# Fitting a nanobody to a bacterial helix-turn-helix regulator

A surface that mixes hydrocarbon with charge poses a chemical problem: a binder must cover the nonpolar side chains without stripping water from nearby charges and leaving them unpaired. The site on this target, a bacterial helix-turn-helix transcriptional regulator, is such a surface. Its helices display isoleucines beside acidic residues and a lysine, with loops at the edges.

Target sequence: MNFSYPVINLEKTGQKIKKLREAKNLSVRDLQEILGFESPQAIYKWQWGESLPTLDNLVILAKIFECKIEDILVISEL

Starting nanobody (VHH): EVQLVESGGGVVQPGGSLRLSCVASRIDIGTSFMAWYRQTPGNQRDWLATIHWDGATNYADSVKGRFTVSRDNAKNTVYLQMNSLRPEDTALYYCRDILLKYWGQGTLVTVSS

Structure prediction before any mutation:
């Protein structure tokens, strides 16, 4: 079987989050204040591809960006 | 045009309480992210609290346990209940629609003995 192993591409997902945020004319600080983060670090780490939002955060991001969670995530296959 | 009008500010003694109101027009607060900020002279506006479209809330560490944000969708109004007020809470308080980037005019809270 030629099973393709799906993996979330952190770098491209982070680039997508940044582009979606900019398309809504929202700053990182705007997202920080919606999500209740004490610093912008988690959001920068998402955009840099160093981490993923939690599922709860993805639900909120999908609402903000007016899209589906799967439109935020970039899936690669190995 | 969206308008946000804050009220309820005033002079209060330390340890006292105030309830601020933010009446919105031409938007439905039940579909947005509404937030409270405060500003002292010479400083940037500080974020205090956000209330989500579904009623979930987030608070800055500096006000957790003392301030409560709430809303009444039927009156299209957001509230900030401020308890255990301190002199350092003296500021001009603003409400904001984060997604639409609208600000109210502000309401002054003075905490002094």
């Amino acid at each position: 079987m030629n099973f393709s192993y799906p993996v979330i591409n952190l770098e491209k997902t982070g680039q997508k989050i940044k582009k979606l945020r900019e398309a809504k004319n929202l700053s990182v600080r705007d997202l920080q204040e919606i999500l209740g983060f004490e610093s912008p670090q988690a959001i920068y780490k998402w955009q840099w591809g160093e981490s993923l939002p939690t599922l709860d955060n993805l639900v909120i991001l999908a609402k903000i960006f007016e899209c589906k969670i799967e439109d935020i995530l970039v899936i690669s296959e190995l | 045009e969206v308008q946000l009008v804050e009220s309820g500010g005033g002079v209060v003694q330390p340890g006292g309480s105030l309830r601020l109101s933010c009446v919105a027009s031409r938007i439905d607060i039940g579909t947005s992210f509404m937030a409270w900020y405060r500003q002292t002279p010479g400083n940037q506006r500080d974020w205090l609290a956000t209330i989500h479209w579904d009623g979930a809330t987030n608070y800055a560490d500096s006000v957790k346990g003392r301030f409560t944000v709430s809303r009444d969708n039927a009156k299209n109004t957001v509230y900030l209940q401020m308890n255990s007020l301190r002199p350092e809470d003296t500021a001009l308080y603003y409400c904001r629609d984060i997604l639409l980037k609208y600000w109210g005019q502000g309401t002054l809270v003075t905490v002094s003995s």

Every structure here is a model, and any gain, loss or lack of change is estimated by computation rather than measured. Numbering is sequential along each chain and follows no antibody scheme.

In the starting model, binder F33 lies against target I34, I60, K63 and I64, with binder H52 and W53 covering parts of the same patch. In CDR3, binder R96 and K101 form salt bridges with target D30, while binder I98 and L99 add nonpolar contact. Each mutant is built on the running best and compared with it.

## 1. Binder positions 99 and 101

L99→T/K101→A is computed to be strongly unfavorable. In the starting design, binder L99 rests on target L26, while binder K101 hydrogen-bonds to the backbone of target N25 and pairs with target D30. The mutant cannot be placed reliably on the target. Alanine can make neither polar interaction and threonine offers less hydrocarbon than leucine, so either mutation could be responsible.

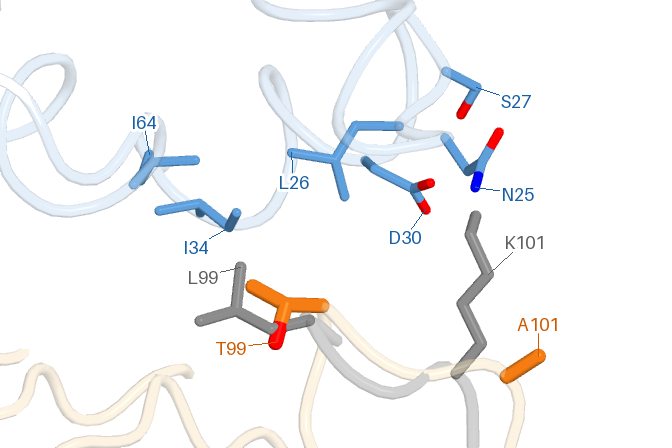
Binder L99→T/K101→A is shown with old side chains in gray, new ones in orange and target residues, including N25, L26 and D30, in blue. The close-ups each come from a single predicted structure, whose polar contacts are dashed; only those that persist from model to model count as bonds in the text.

## 2. Binder positions 59 and 98

For Y59→V/I98→L, the computed effect is very unfavorable. Binder Y59 only grazes target E38, whereas binder I98 fits against target D30, E33 and I34. Leucine is similarly hydrophobic but branches farther from the backbone, which might spoil that fit. The mutant's placement is uncertain, however, and the valine may also contribute.

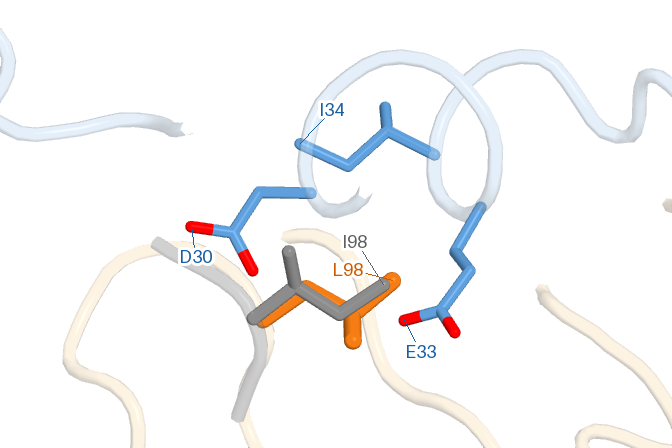
Binder I98→L appears beside target D30, E33 and I34.

## 3. Binder positions 31 and 54

T31→D/D54→N is computed to be favorable, and this mutant becomes the running best. Neither position makes a consistent target contact before or after, so contacts do not explain the gain. Together the mutations move a negative charge from CDR2 to CDR1, which could alter longer-range electrostatics or loop shape.

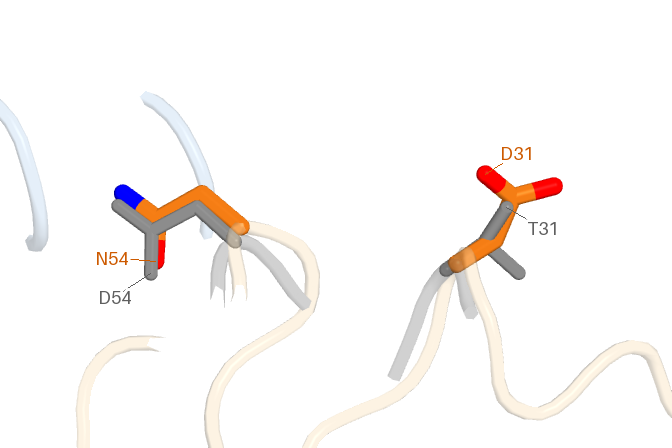
Binder T31→D/D54→N is shown with no target residue near enough to draw.

## 4. Binder positions 33 and 59

The calculation finds F33→L/Y59→H unfavorable. Where phenylalanine spans target I34, I60, K63 and I64, leucine retains only I34. Binder W53 gains contact with target I64, and binder H59 skims target E38 much as tyrosine does. The likely cost is the loss of the broad aromatic face, for which the tryptophan's new contact seems not to compensate.

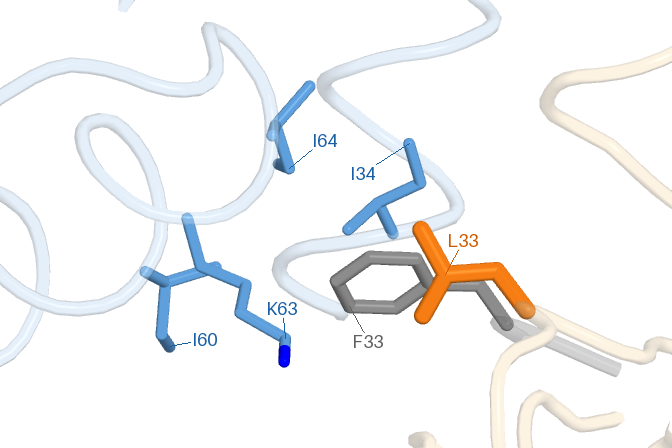
Target I34, I60, K63 and I64 surround binder F33→L.

## 5. Binder positions 33 and 50

F33→Y/T50→G comes out as strongly unfavorable in the computation. In the running best, binder F33 covers the target's isoleucine patch and binder T50 hydrogen-bonds to the backbone of target E33. No dependable arrangement emerges for the mutant. Tyrosine may bring a hydroxyl into nonpolar surroundings, while glycine removes the threonine hydroxyl from a place where it has a likely partner.

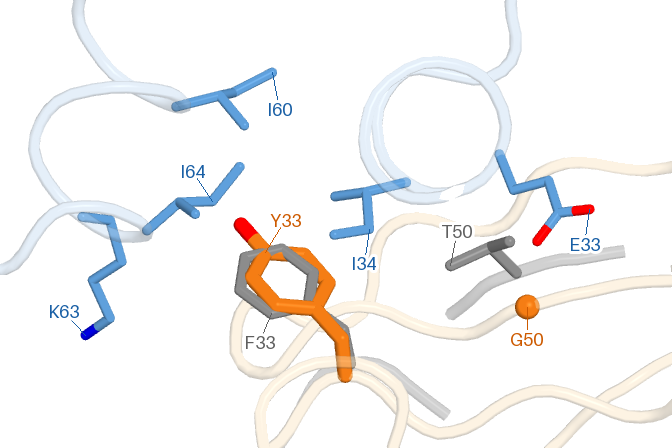
Binder F33→Y/T50→G is drawn with target E33, I34, I60, K63 and I64.

## 6. Binder positions 33 and 96

F33→Q/R96→K is computed to be highly unfavorable. The mutant's contacts are too uncertain to read, but polar glutamine is a poor chemical substitute for a ring lying on target isoleucines. Lysine preserves the charge that binder R96 offers target D30, although it lacks arginine's reach and flat array of hydrogen-bond donors. Both changes may matter.

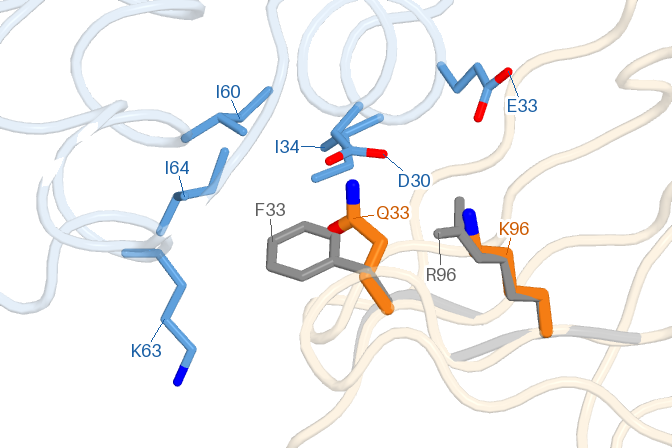
Binder F33→Q/R96→K, superimposed on the earlier design's pose, is shown with target D30, E33, I34, I60, K63 and I64.

## 7. Binder positions 98 and 101

With I98→R/K101→R, the predicted change is very unfavorable. Extra positive charge might seem suited to target D30 and E33, yet the mutant finds no well-defined position. Binder I98 also touches the nonpolar target I34, and binder K101 reaches both target D30 and the backbone of target N25. Bulkier arginines may fail to reproduce this geometry, however complementary their charge.

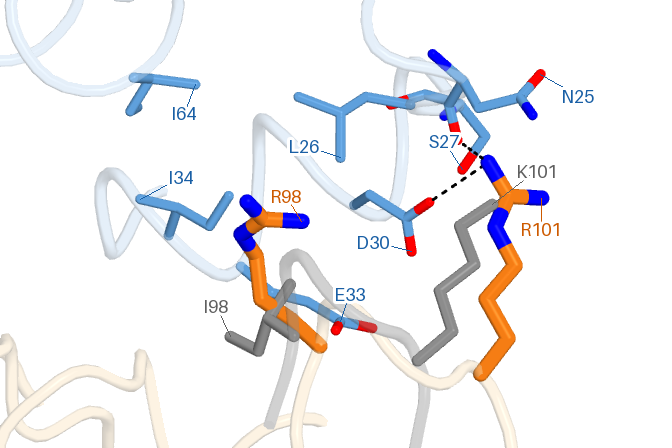
Binder I98→R/K101→R appears with target residues including N25, D30, E33 and I34.

## 8. Binder positions 52 and 58

Computation rates H52→V/N58→D as strongly unfavorable. Binder H52 normally hydrogen-bonds to the backbone of target I34 while leaning on target I34 and I60, and binder N58 lies against target G36. Valine's side chain cannot form that bond, and aspartate adds negative charge near an acidic surface. Both explanations are inferences, since the mutant has no trustworthy docked model.

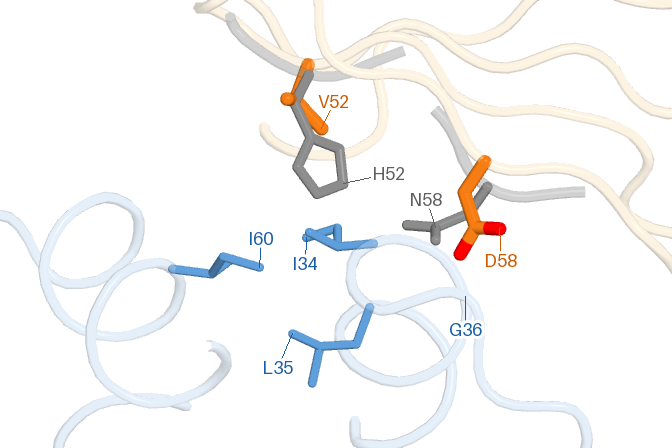
Binder H52→V/N58→D is shown near target I34, L35, G36 and I60.

## 9. Binder positions 33 and 52

F33→Y/H52→F is computed to be unfavorable by a wide margin. The original rings both contact target I34 and I60; where their replacements would sit is unresolved. Phenylalanine lacks the ring nitrogens that let histidine bond to the target backbone, and enlarging both residues may crowd their shared patch.

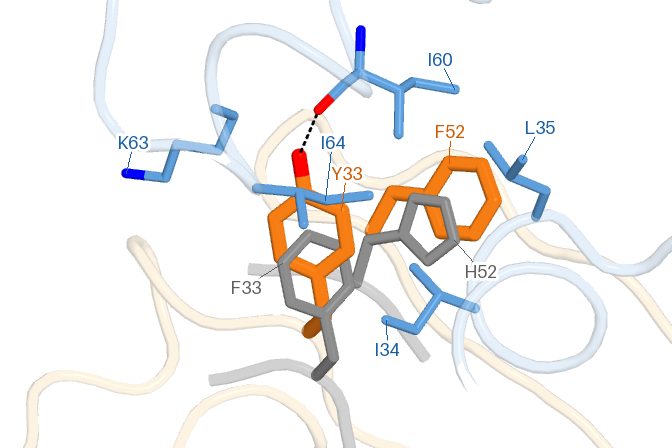
Target I34, L35, I60, K63 and I64 accompany binder F33→Y/H52→F.

## 10. Binder positions 33 and 52

The estimate for F33→Y/H52→K is also strongly unfavorable, and the complex is again poorly defined. Lysine can donate hydrogen bonds, but taking histidine's place against target I34 and I60 could partly bury its charge. Because the tyrosine is present here too, the cost of replacing binder H52 cannot be separated out.

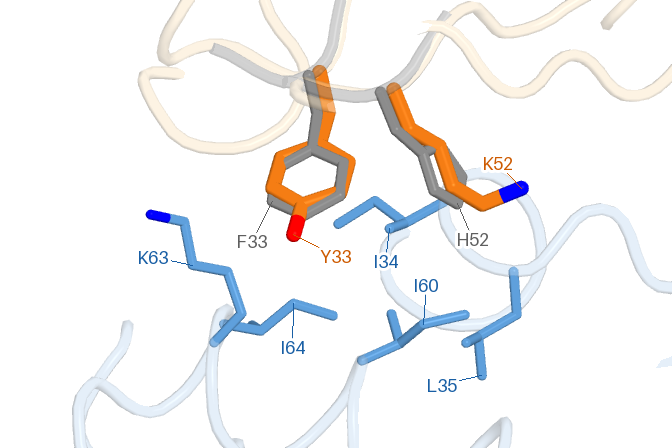
Binder F33→Y/H52→K is drawn beside target I34, L35, I60, K63 and I64.

## 11. Binder positions 59 and 99

Y59→W/L99→F is computed to be very unfavorable. Binder F99 keeps leucine's contact with target L26 and extends to target K24 and I64, while binder W59 stays at the fringe of target E38. Elsewhere, binder H52 loses its packing against target I34. The larger rings may shift the nanobody, gaining contact at the edge at the expense of the center.

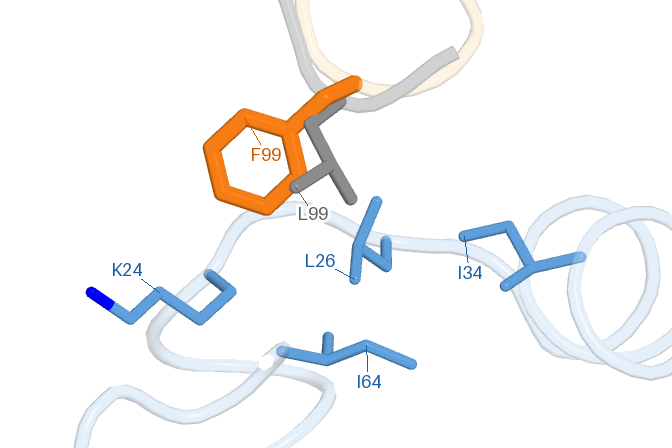
Binder L99→F appears among target K24, L26, I34 and I64.

## 12. Binder positions 53 and 101

For W53→Q/K101→Y, the calculation gives a strongly unfavorable result. The mutations remove the indole that rests on target K63 and the amine that pairs with target D30. Uncharged tyrosine cannot replace that salt bridge and may also miss the backbone of target N25. The new contacts cannot be assigned with confidence.

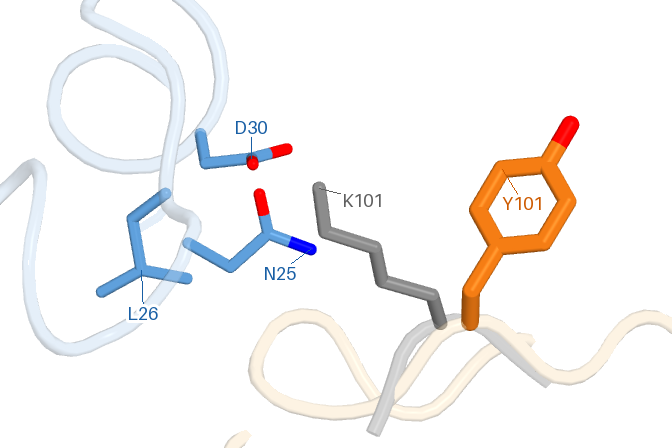
Binder K101→Y, overlaid on the earlier design's pose, is shown with target N25, L26 and D30.

## 13. Binder positions 33 and 96

F33→Y/R96→K is predicted to be highly unfavorable. Binder K96 keeps the salt bridge to target D30, whereas binder Y33 holds on to target I34 and I64 but loses target I60 and K63. This suggests that the added hydroxyl changes how the ring sits, although a lysine salt bridge need not be worth as much as an arginine one.

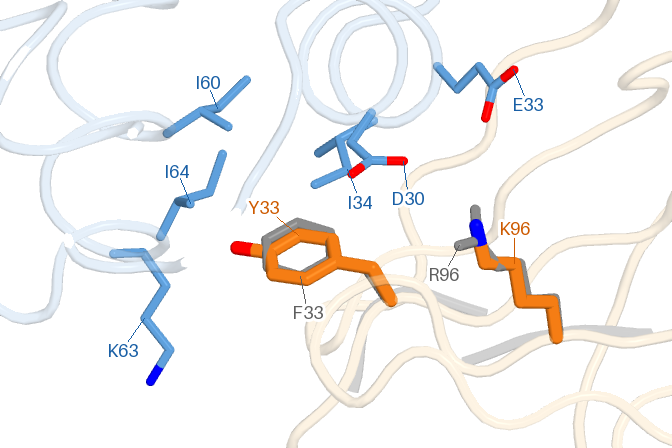
Binder F33→Y/R96→K is displayed with target D30, E33, I34, I60, K63 and I64.

## 14. Binder positions 98 and 99

I98→R/L99→I has a large unfavorable computed effect. The original pair covers target L26, D30, E33 and I34, and the mutant yields no convincing placement. As in mutant 7, arginine may be too long and polar for the space binder I98 fills, but the isoleucine at position 99 could share the blame.

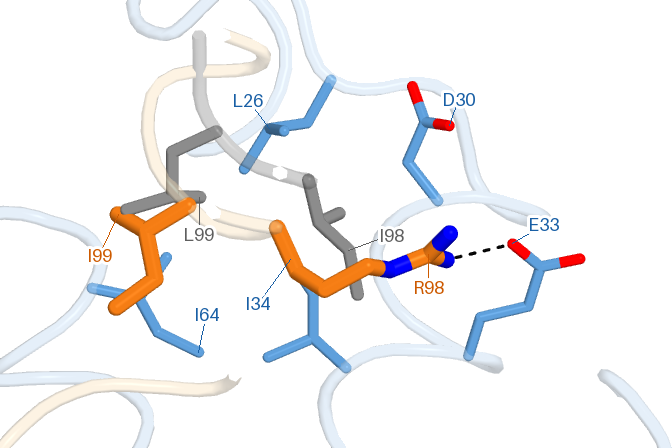
Target L26, D30, E33, I34 and I64 are drawn around binder I98→R/L99→I.

## 15. Binder positions 32 and 100

The calculation finds S32→G/L100→K favorable, so both mutations join T31→D/D54→N in the running best. Neither the old nor the new residues touch the target consistently, leaving the gain unexplained by contacts. Glycine might let the backbone beside binder F33 adjust, and lysine might suit a solvent-facing position better than leucine.

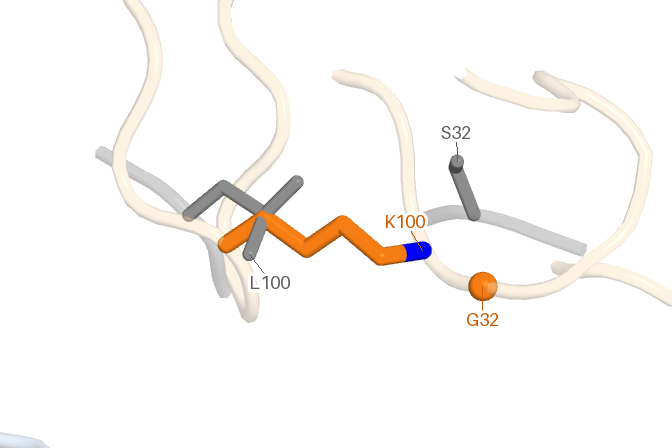
Binder S32→G/L100→K is shown without target residues, as none lies close enough.

## 16. Binder positions 33 and 59

F33→L/Y59→I is computed to be strongly unfavorable. Leucine again touches only target I34, giving up target I60, K63 and I64. Binder I59 hardly meets target E38, but the adjacent binder N58 loses its hydrogen bond to the backbone of target I34. That loss may help explain a steeper fall than in mutant 4, though the running best also differs.

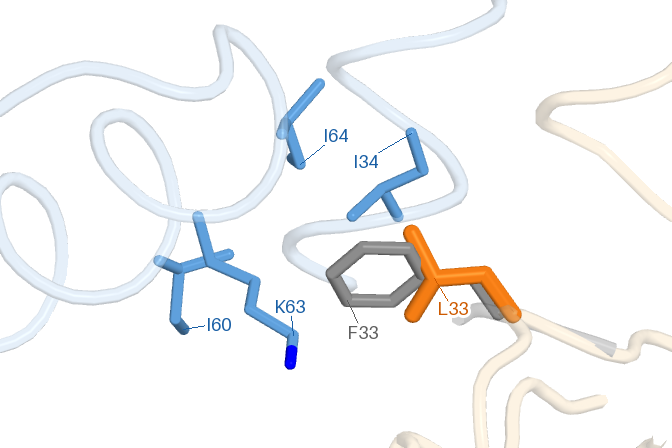
Binder F33→L is seen against target I34, I60, K63 and I64.

## 17. Binder positions 59 and 99

With Y59→Q/L99→Y, the computed outcome is unfavorable. Binder Y99 retains target L26, reaches target I64 and hydrogen-bonds to its backbone, while binder Q59 still only brushes target E38. These contacts do not account for the decline. Accommodating the ring may carry a cost, or binder Y59 may help support CDR2.

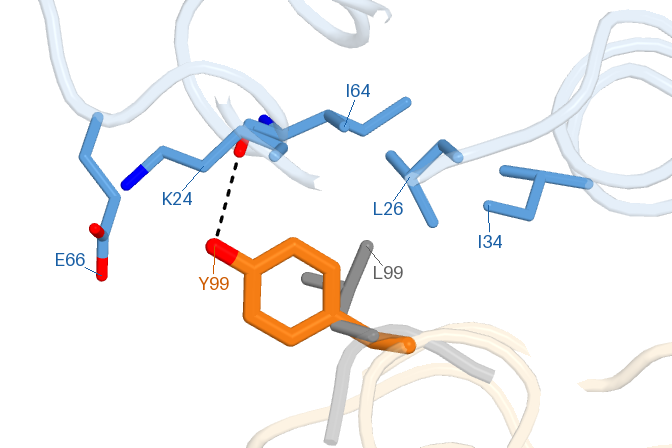
Binder L99→Y appears with target K24, L26, I34, I64 and E66.

## 18. Binder positions 30 and 99

G30→S/L99→V is computed to be favorable, and both mutations enter the running best. Valine exchanges leucine's contact with target L26 for one with target I64, and binder W53 now also meets target I60. Binder position 30 has no persistent contact in either form. A compact residue at 99 may let the nanobody settle onto the isoleucines, although serine could contribute through loop shape.

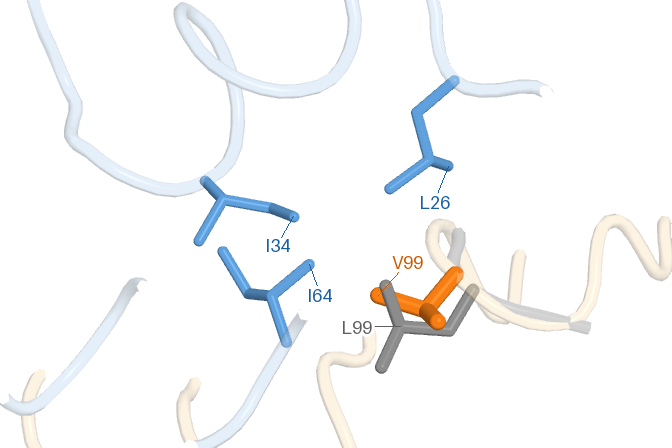
Binder L99→V is shown beside target L26, I34 and I64.

## The resulting nanobody

Overall best sequence: EVQLVESGGGVVQPGGSLRLSCVASRIDISDGFMAWYRQTPGNQRDWLATIHWNGATNYADSVKGRFTVSRDNAKNTVYLQMNSLRPEDTALYYCRDIVKKYWGQGTLVTVSS

This design carries G30→S/T31→D/S32→G/D54→N/L99→V/L100→K. It is computed to be far more favorable than the start, and its interface is predicted with confidence. Binder D31, which has no consistent contact when introduced, forms a salt bridge with target K63 in this model. Of the mutated positions, only 99 is in steady contact with the target at the outset.

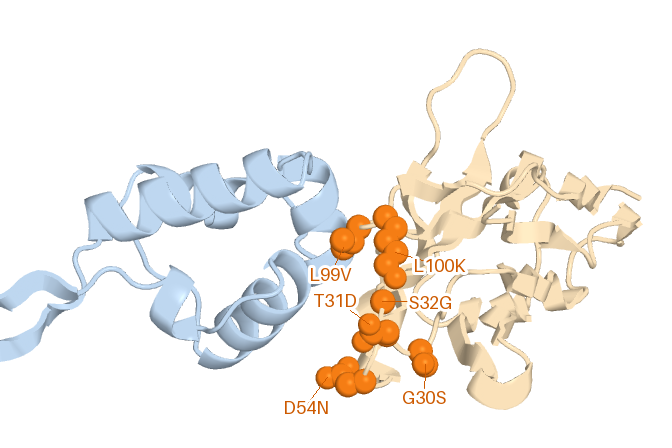
The whole final complex has the target in pale blue, the binder in pale orange and side chains that differ from the start as orange spheres.

## What this target wants from a binder

The predictions favor a broad, nonpolar ring over target I34, I60 and I64, supplied by binder F33 and flanked by binder H52 and W53. They also favor aliphatic side chains in CDR3, with binder I98 against target D30, E33 and I34, and the small binder V99 against target I64.

Around this core, the favored design gives polar groups partners. Binder R96 and K101 offer positive charge to target D30, binder D31 offers negative charge to target K63, and binder Y37 hydrogen-bonds to target E33. The target backbone is engaged too: at E33 by binder T50, at I34 by binder H52 and N58, and at N25 by binder K101.

Mutants that replace binder F33, H52, Y59, R96, I98 or K101, or put an aromatic ring at 99, are all computed to be unfavorable, even when the substitutions look conservative or add contacts. Since mutations always come in pairs here, these are cautions rather than verdicts on single residues. Overall, the predictions favor preserving the central rings, salt bridges and backbone hydrogen bonds while varying the loop positions beside them.